Nanobody design against a Streptomyces DUF2188 domain-containing protein

The target was a DUF2188 domain-containing protein from Streptomyces, or possibly one domain of it. The site was a helical face and a neighbouring stretch of strand and loop. All structures and outcomes here were predicted by a model, and none was measured.

Target sequence: MDADHRVITIDRHEWALKSPAHHTEVEKTVAVAVEARATQAAHGKRTGDIHITASDDEVIVSFEAERPKNPKRGNTVAGQETTDA

Starting nanobody, 124 residues: QVQLQESGGGLVQAGGSLKLSCTASGLTHVIVRMGWFRQIARKKREFVASISVYAGKTNYLDSVKGRFIISRDDAKNTLYLQMNSLKPEDTAVYYCAALLLRLTGGRIELNLYWGQGTQVTVSS

Modelled complex:
């Protein structure tokens, strides 16, 4: 049995608007989320898709971000001993 | 129809200043980000500066940091680039760009629009 145990830390970024939300306000909120997701990606995090969900109470715009794992020993921090390359 | 109109280019002595403007019109969508790019003849178009309209973040090409200031007047849908301490190396055609967002049937559509460019010439 050769399964690797991995612990993945995921940040969930959410923006909430009170329902009902005007279409223009939802679009502005998605624009903020797009820019936030781009910032997370620029810092090396793996980002998920932006989701919009609505309930009687709220419209939620969200995405998830995780620190990229080292799937192959290419991580610069871990490379000092092997990848002085 | 979305249009970006640029102005403020021209000829200036090294060490001088210019302020570029770009007015967006025909907007039926939300502007996510606006920015300036420049192109020196026969070279790839180069990023200069950007501003996130609602997130409030600005970004600059390293070689212009401290000399160029991007700003926006939300009421006028006008983007500015204050260019100070100009150098001959800043000579280029400057383009305004806008990234627009549209929600269509739950899908997020992002489209990039460009102005026609304005010439900035910095003499030695």
């Amino acid at each position: 049995m050769d399964a690797d145990h991995r612990v993945i830390t995921i940040d969930r970024h959410e923006w909430a608007l009170k329902s009902p939300a005007h279409h223009t306000e939802v679009e502005k909120t998605v624009a903020v989320a797009v820019e936030a997701r781009a910032t997370q990606a620029a810092h090396g995090k793996r980002t998920g898709d932006i989701h919009i969900t609505a309930s009687d109470d709220e419209v939620i715009v969200s995405f998830e971000a995780e620190r990229p794992k080292n799937p192959k020993r290419g991580n610069t921090v871990a490379g000092q001993e092997t990848t002085d390359a | 129809q979305v249009q970006l109109q640029e102005s403020g280019g021209g000829l200036v002595q090294a060490g001088g200043s210019l302020k570029l403007s770009c007015t967006a019109s025909g907007l039926t969508h939300v502007i996510v980000r606006m920015g300036w790019f420049r192109q020196i003849a026969r070279k790839k178009r180069e990023f200069v500066a950007s501003i996130s309209v609602y997130a409030g973040k600005t970004n600059y090409l390293d070689s212009v940091k401290g000399r160029f200031i991007i700003s926006r007047d939300d009421a006028k849908n006008t983007l500015y680039l204050q260019m100070n301490s100009l150098k001959p190396e800043d000579t280029a055609v400057y383009y305004c760009a806008a990234l627009l967002l549209r929600l269509t049937g739950g899908r997020i559509e992002l489209n990039l629009y460009w102005g026609q460019g304005t010439q900035v010439t910095v003499s030695s």

Numbering is sequential along each chain and follows no antibody scheme. At the start, the binder's CDR1 residues V30, V32 and R33 lay along the target helix at E27, K28, A31 and E35. In CDR2, Y54 rested on target K28, while S52 and A55 met target E35. In CDR3, L101, L103 and I108 covered target E27 and a nonpolar patch that included V26, V30, I50 and I52. Each candidate was made from, and compared with, the best design so far, called the working design. Every replacement is in the binder.

1. V30->L in CDR1 and G106->K in CDR3 made predicted binding stronger. L30 lay against target E27 and K28, as the valine had. K106 reached target I52, where glycine had held no steady contact, probably by using the nonpolar stem of its side chain. The pose shifted: binder L103 traded target V30 for H23, binder I108 gained target I52, and binder L110 gained target V34. Neither replacement could be credited alone, and both were carried forward.

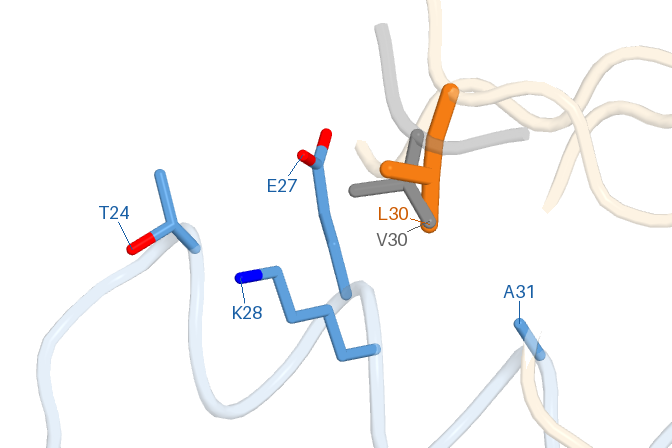
V30->L near target E27, K28 and A31, with the old side chain in gray, the new one in orange and target residues in blue. Throughout, dashed lines are the polar contacts of just the one model drawn; some don't hold up in repeat predictions, and the text doesn't count them.

2. With G35->V in CDR1 and I108->T in CDR3, the candidate was far less likely to bind, by the model, which could not place it confidently. G35 had made no steady contact, whereas I108 had sat against target V30, I50 and I52. A smaller, polar threonine plausibly suited that hydrophobic patch poorly, though the valine may also have disturbed the nanobody.

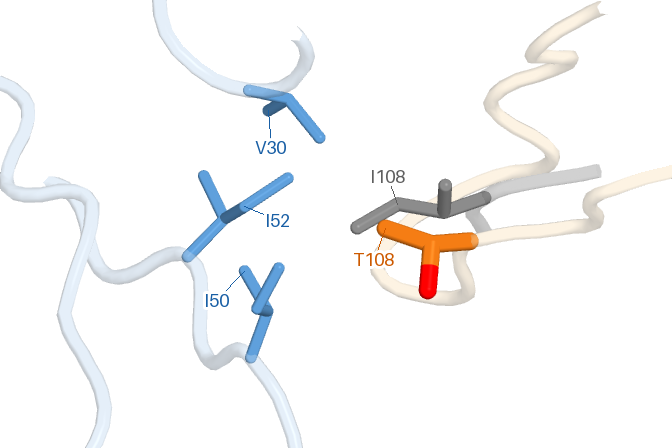
I108->T with target V30, I50 and I52.

3. The pair V32->R in CDR1 and I108->F was predicted to bind much more weakly, and no reliable pose emerged. Binder V32 had fitted against target A31 and E35. Arginine offered a charge complementary to E35 but may have been too long for the space. Equally, a rigid phenyl ring may have fitted the hydrophobic patch less well than isoleucine.

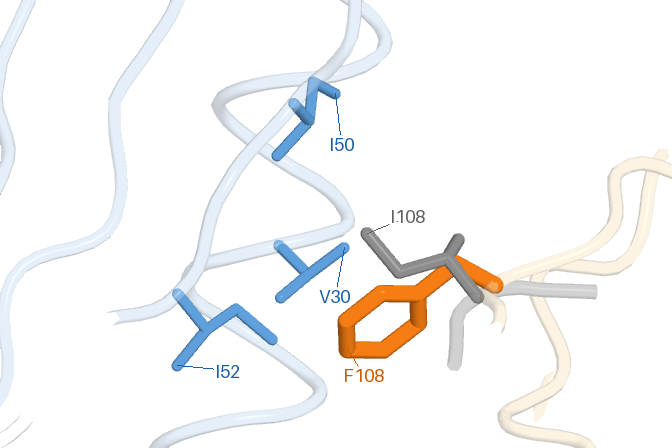
I108->F, laid onto the earlier design's pose, with target V30, I50 and I52.

4. G35->Y alone weakened predicted binding. Neither residue touched the target steadily, but binder I108 lost its contact with target I52. The effect was probably indirect, with the added bulk altering how CDR3 sat.

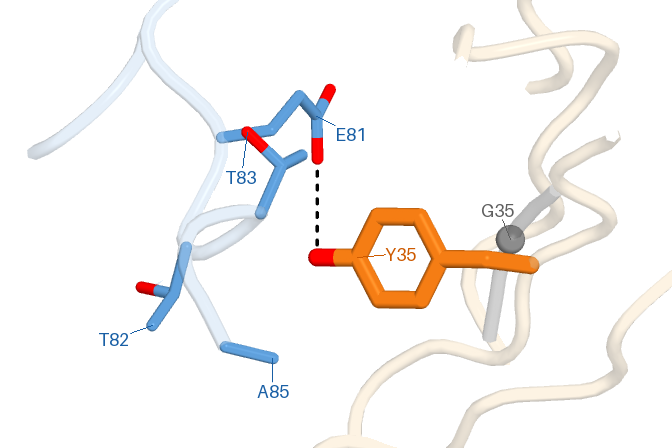
G35->Y with target E81, T82, T83 and A85.

5. After Y54->H in CDR2, the nanobody was less likely to bind, by the model. Tyrosine had rested on target K28, whereas histidine only grazed K28, A31 and V32. The pose moved, and binder A55 and K106 came away from target E35 and I52, respectively. The larger ring seemed to cover the lysine's hydrocarbon stem better.

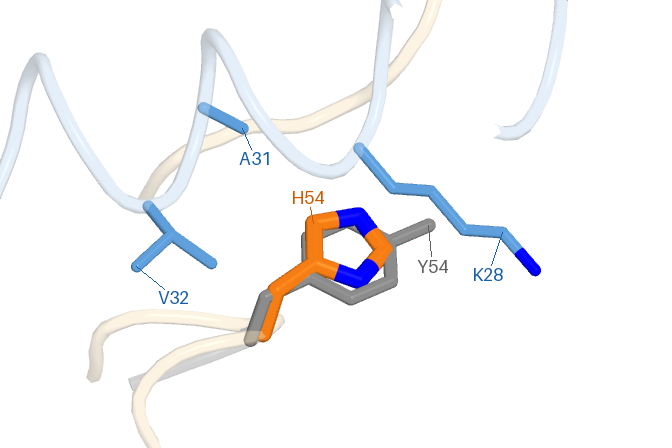
Y54->H with target K28, A31 and V32.

6. Predicted binding was far weaker with R33->Q, and the model settled on no convincing complex. Arginine had lain against target E35 and formed a salt bridge with it. Glutamine can hydrogen-bond but is shorter and uncharged, so the result suggested that the charge pair helped anchor the nanobody.

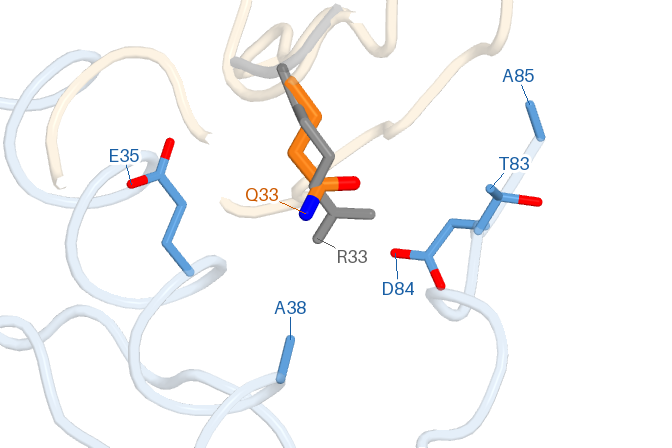
R33->Q with target E35, A38, T83, D84 and A85.

7. The candidate carrying A55->Y in CDR2 was predicted to bind more tightly. Alanine had touched only target E35, and tyrosine extended that contact to A36, apparently covering more of the helix. Binder R33, K57 and L101 also gained contacts with target T82, T39 and A31, respectively. This became the working design.

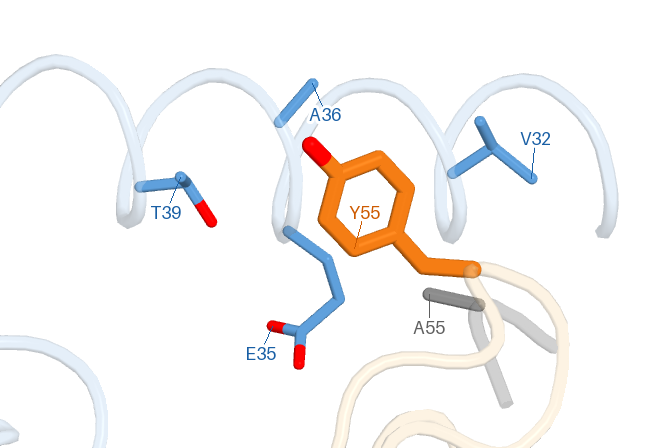
A55->Y with target V32, E35, A36 and T39.

8. Combining Y55->I with K106->G gave weaker predicted binding. I55 kept target E35 but did not reach A36. K106 had lain against target I52 and hydrogen-bonded to its backbone, whereas glycine merely brushed it. Binder Y54 gained target A31, and binder R33 lost target T82. Both replacements thinned the interface, so either could have been responsible.

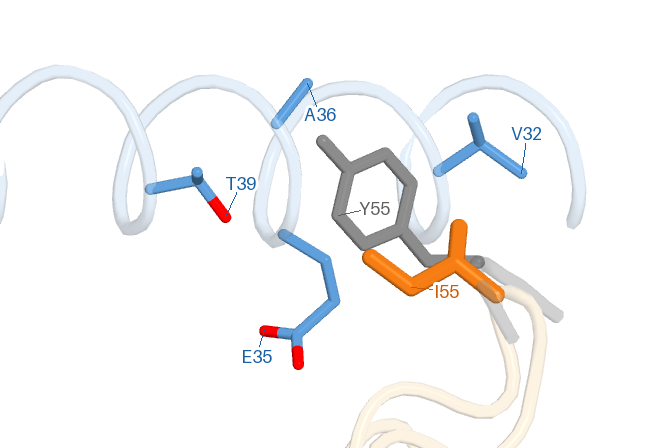
Y55->I with target V32, E35, A36 and T39.

9. S52->H in CDR2 and L103->N in CDR3 left the nanobody much less likely to bind, by the model, with no dependable pose. Serine had hydrogen-bonded to target E35, where histidine may have been too bulky. L103 had nestled among target H23, V26, E27 and I52, with backbone hydrogen bonds to H23 and E27. Asparagine could in principle keep those bonds, but would supply little of leucine's nonpolar surface. The two effects could not be separated.

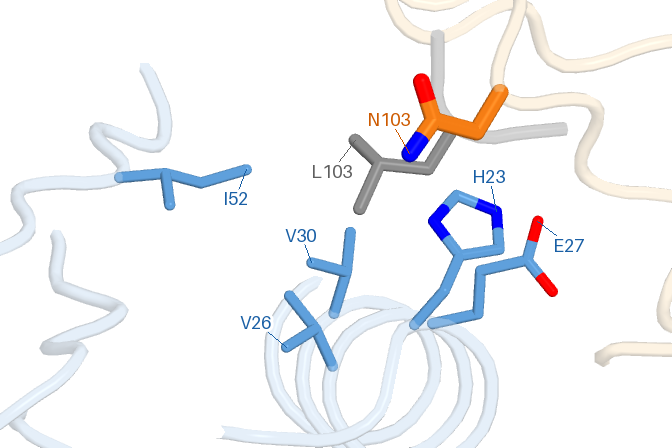
L103->N, laid onto the earlier design's pose, with target H23, V26, E27, V30 and I52.

10. For R33->H with Y55->F, predicted binding was much weaker and the placement was uncertain. Besides its salt bridge to target E35, R33 had touched T82 and hydrogen-bonded to the backbone of E81 in the target's tail. Histidine is shorter and mostly neutral, while phenylalanine kept the ring that had covered target E35 and A36 and lost only the hydroxyl. Given candidate 6, losing arginine was the likelier cause.

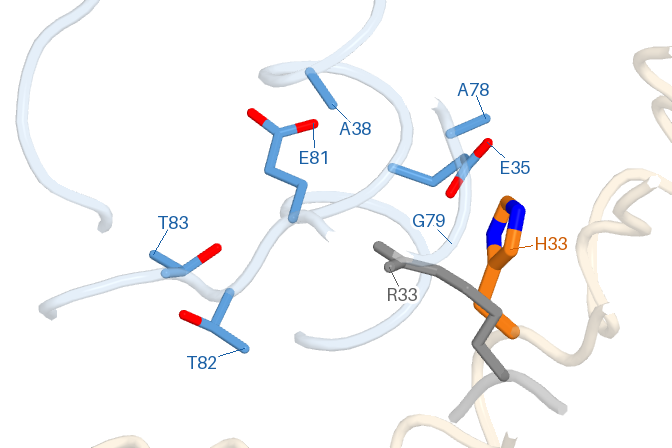
R33->H with target E35, A38, E81, T82 and T83.

11. With Y55->L and the CDR3 replacement R102->G, the candidate was predicted to bind more weakly. Like isoleucine, leucine held target E35 but missed A36. R102 had only skimmed target E27, and glycine made no steady contact. Binder Y54 picked up target A31 and V32, but binder L103 lost both backbone hydrogen bonds. Glycine may have loosened the loop next to L103, adding to any cost of losing the ring.

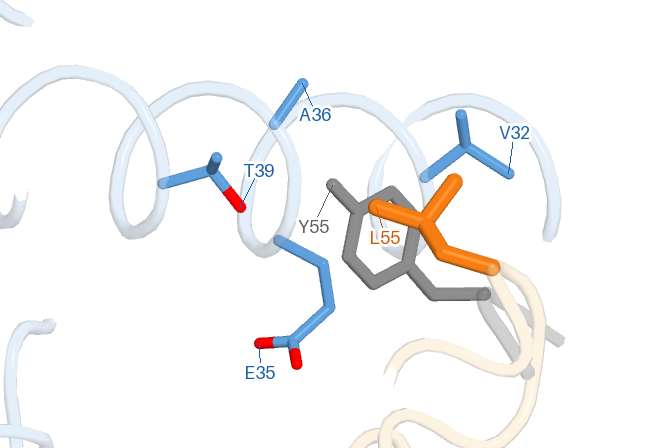
Y55->L with target V32, E35, A36 and T39.

12. L30->I and K106->R left predicted binding essentially unchanged. I30 still lay on target E27 and K28, and R106 preserved both the packing and the backbone hydrogen bond at target I52, consistent with the similar chemistry of each pair. Binder R33, F37 and K57 lost target T82, T83 and T39, respectively, at no evident cost. The working design kept L30 and K106.

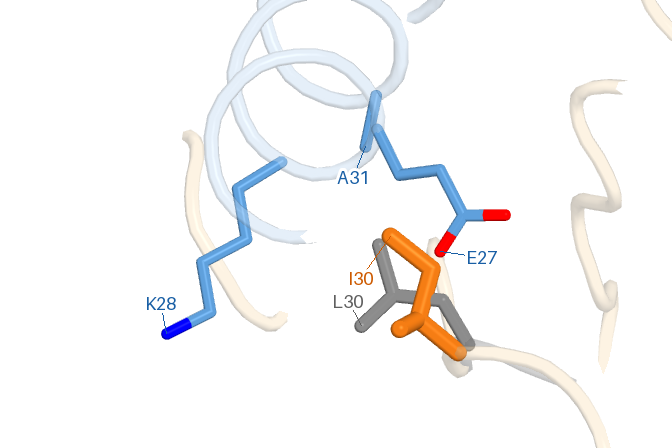
L30->I with target E27, K28 and A31.

13. Y54->G made binding far less likely, by the model, and yielded no trustworthy pose. It removed the whole side chain that had covered target K28 and may have made CDR2 more flexible. The order of tyrosine, then histidine, then glycine fitted a need for a large ring here.

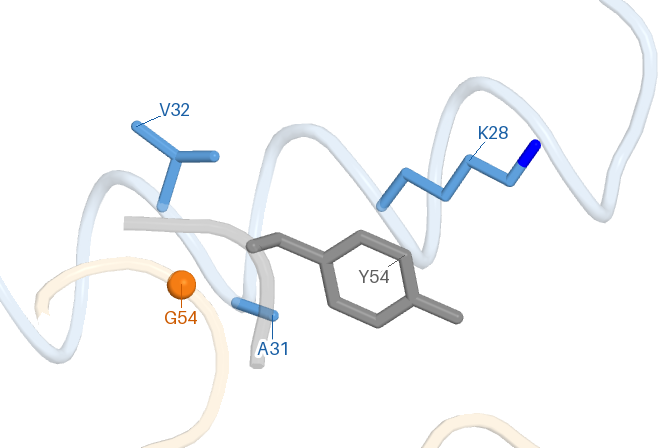
Y54->G with target K28, A31 and V32.

14. Predicted binding was weaker with Y55->W and R102->Y. Tryptophan kept target E35 and A36 and added V32, while Y102 lacked even arginine's glancing contact with target E27. The pose shifted, and the same three peripheral contacts vanished as in candidate 12. The contacts did not clearly explain the result: tryptophan may have been too large, or R102 may have helped through its charge or the loop's shape.

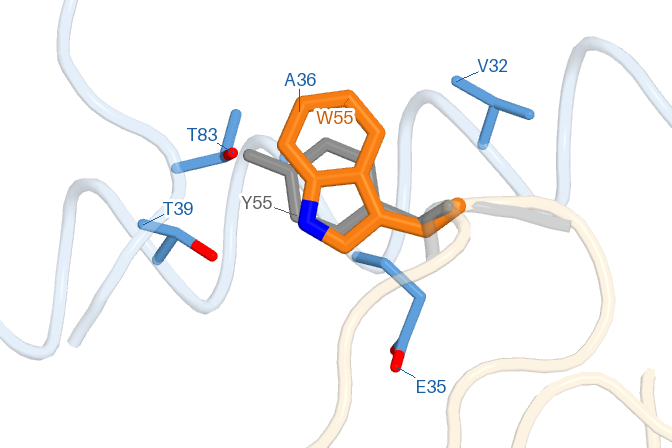
Y55->W with target V32, E35, A36 and T39.

15. Together, A98->F and L112->K, near the two ends of CDR3, made the nanobody more likely to bind, by the model. Neither new residue held a steady target contact. A98 had held none either, and L112 had only brushed target A85. The contacts with target T82, T83 and T39 again disappeared. Nothing at the interface accounted for the gain, though better support for CDR3 was a possibility. Both replacements entered the working design.

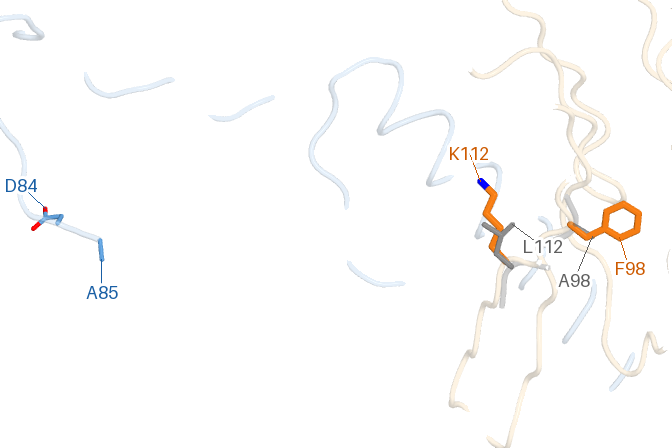
L112->K and A98->F with target D84 and A85.

16. The single replacement L101->F in CDR3 was predicted to bind far more weakly. Phenylalanine touched the same target residues as leucine: E27, V30 and A31. Binder L103 and I108 gained target V30 and V34, respectively, but binder V32 and R33 lost their packing against target E35, and L103 lost its backbone hydrogen bond to target H23. The larger ring probably wedged the binder away from its contacts on either side.

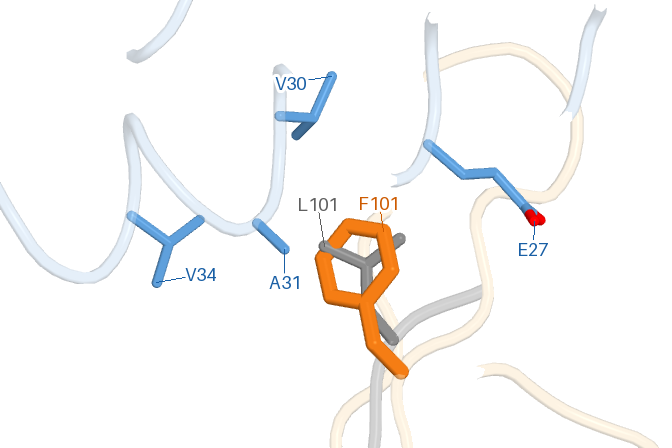
L101->F with target E27, V30, A31 and V34.

The best design overall was candidate 15, carrying V30->L, A55->Y, A98->F, G106->K and L112->K. Its predicted binding was far stronger than that of the starting nanobody, although the modelled interface was only moderately confident.

Final sequence: QVQLQESGGGLVQAGGSLKLSCTASGLTHLIVRMGWFRQIARKKREFVASISVYYGKTNYLDSVKGRFIISRDDAKNTLYLQMNSLKPEDTAVYYCAFLLLRLTGKRIELNKYWGQGTQVTVSS

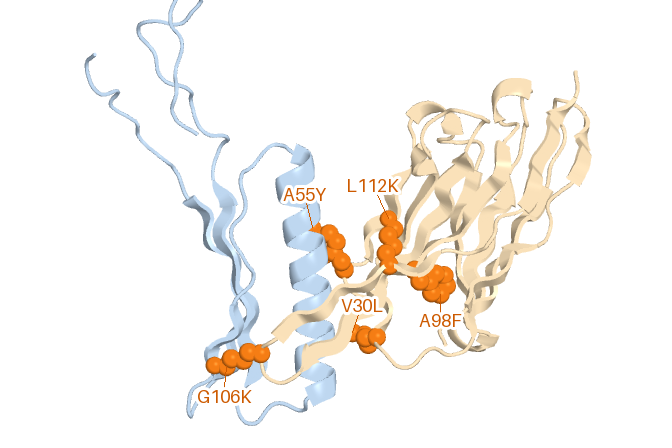
The whole final complex, with the target in pale blue, the binder in pale orange and side chains that differ from the start as orange spheres.

The predictions favored a binder that gripped the target helix around E35 and covered the adjacent nonpolar patch. At target E35, they favored arginine at binder position 33 for the salt bridge, with S52 and V32 alongside. Tyrosine was preferred at binder 54, over target K28, and at binder 55, over E35 and A36, although the later alternatives at 55 all came with a second replacement. Leucine or isoleucine served at binder 30.

Over target V26, V30, I50 and I52, the favored designs kept aliphatic side chains at binder 101, 103 and 108, with L110 on target V34; of these positions, only 101 was tested alone. A long basic residue, lysine or arginine, suited binder 106 beside the backbone of target I52. F98 and K112 helped as a pair for unclear reasons, while contacts with the target's tail appeared dispensable. The clearest things to avoid were removing the charge at binder 33, shrinking the ring at 54, and adding aromatic bulk at 101 or 35.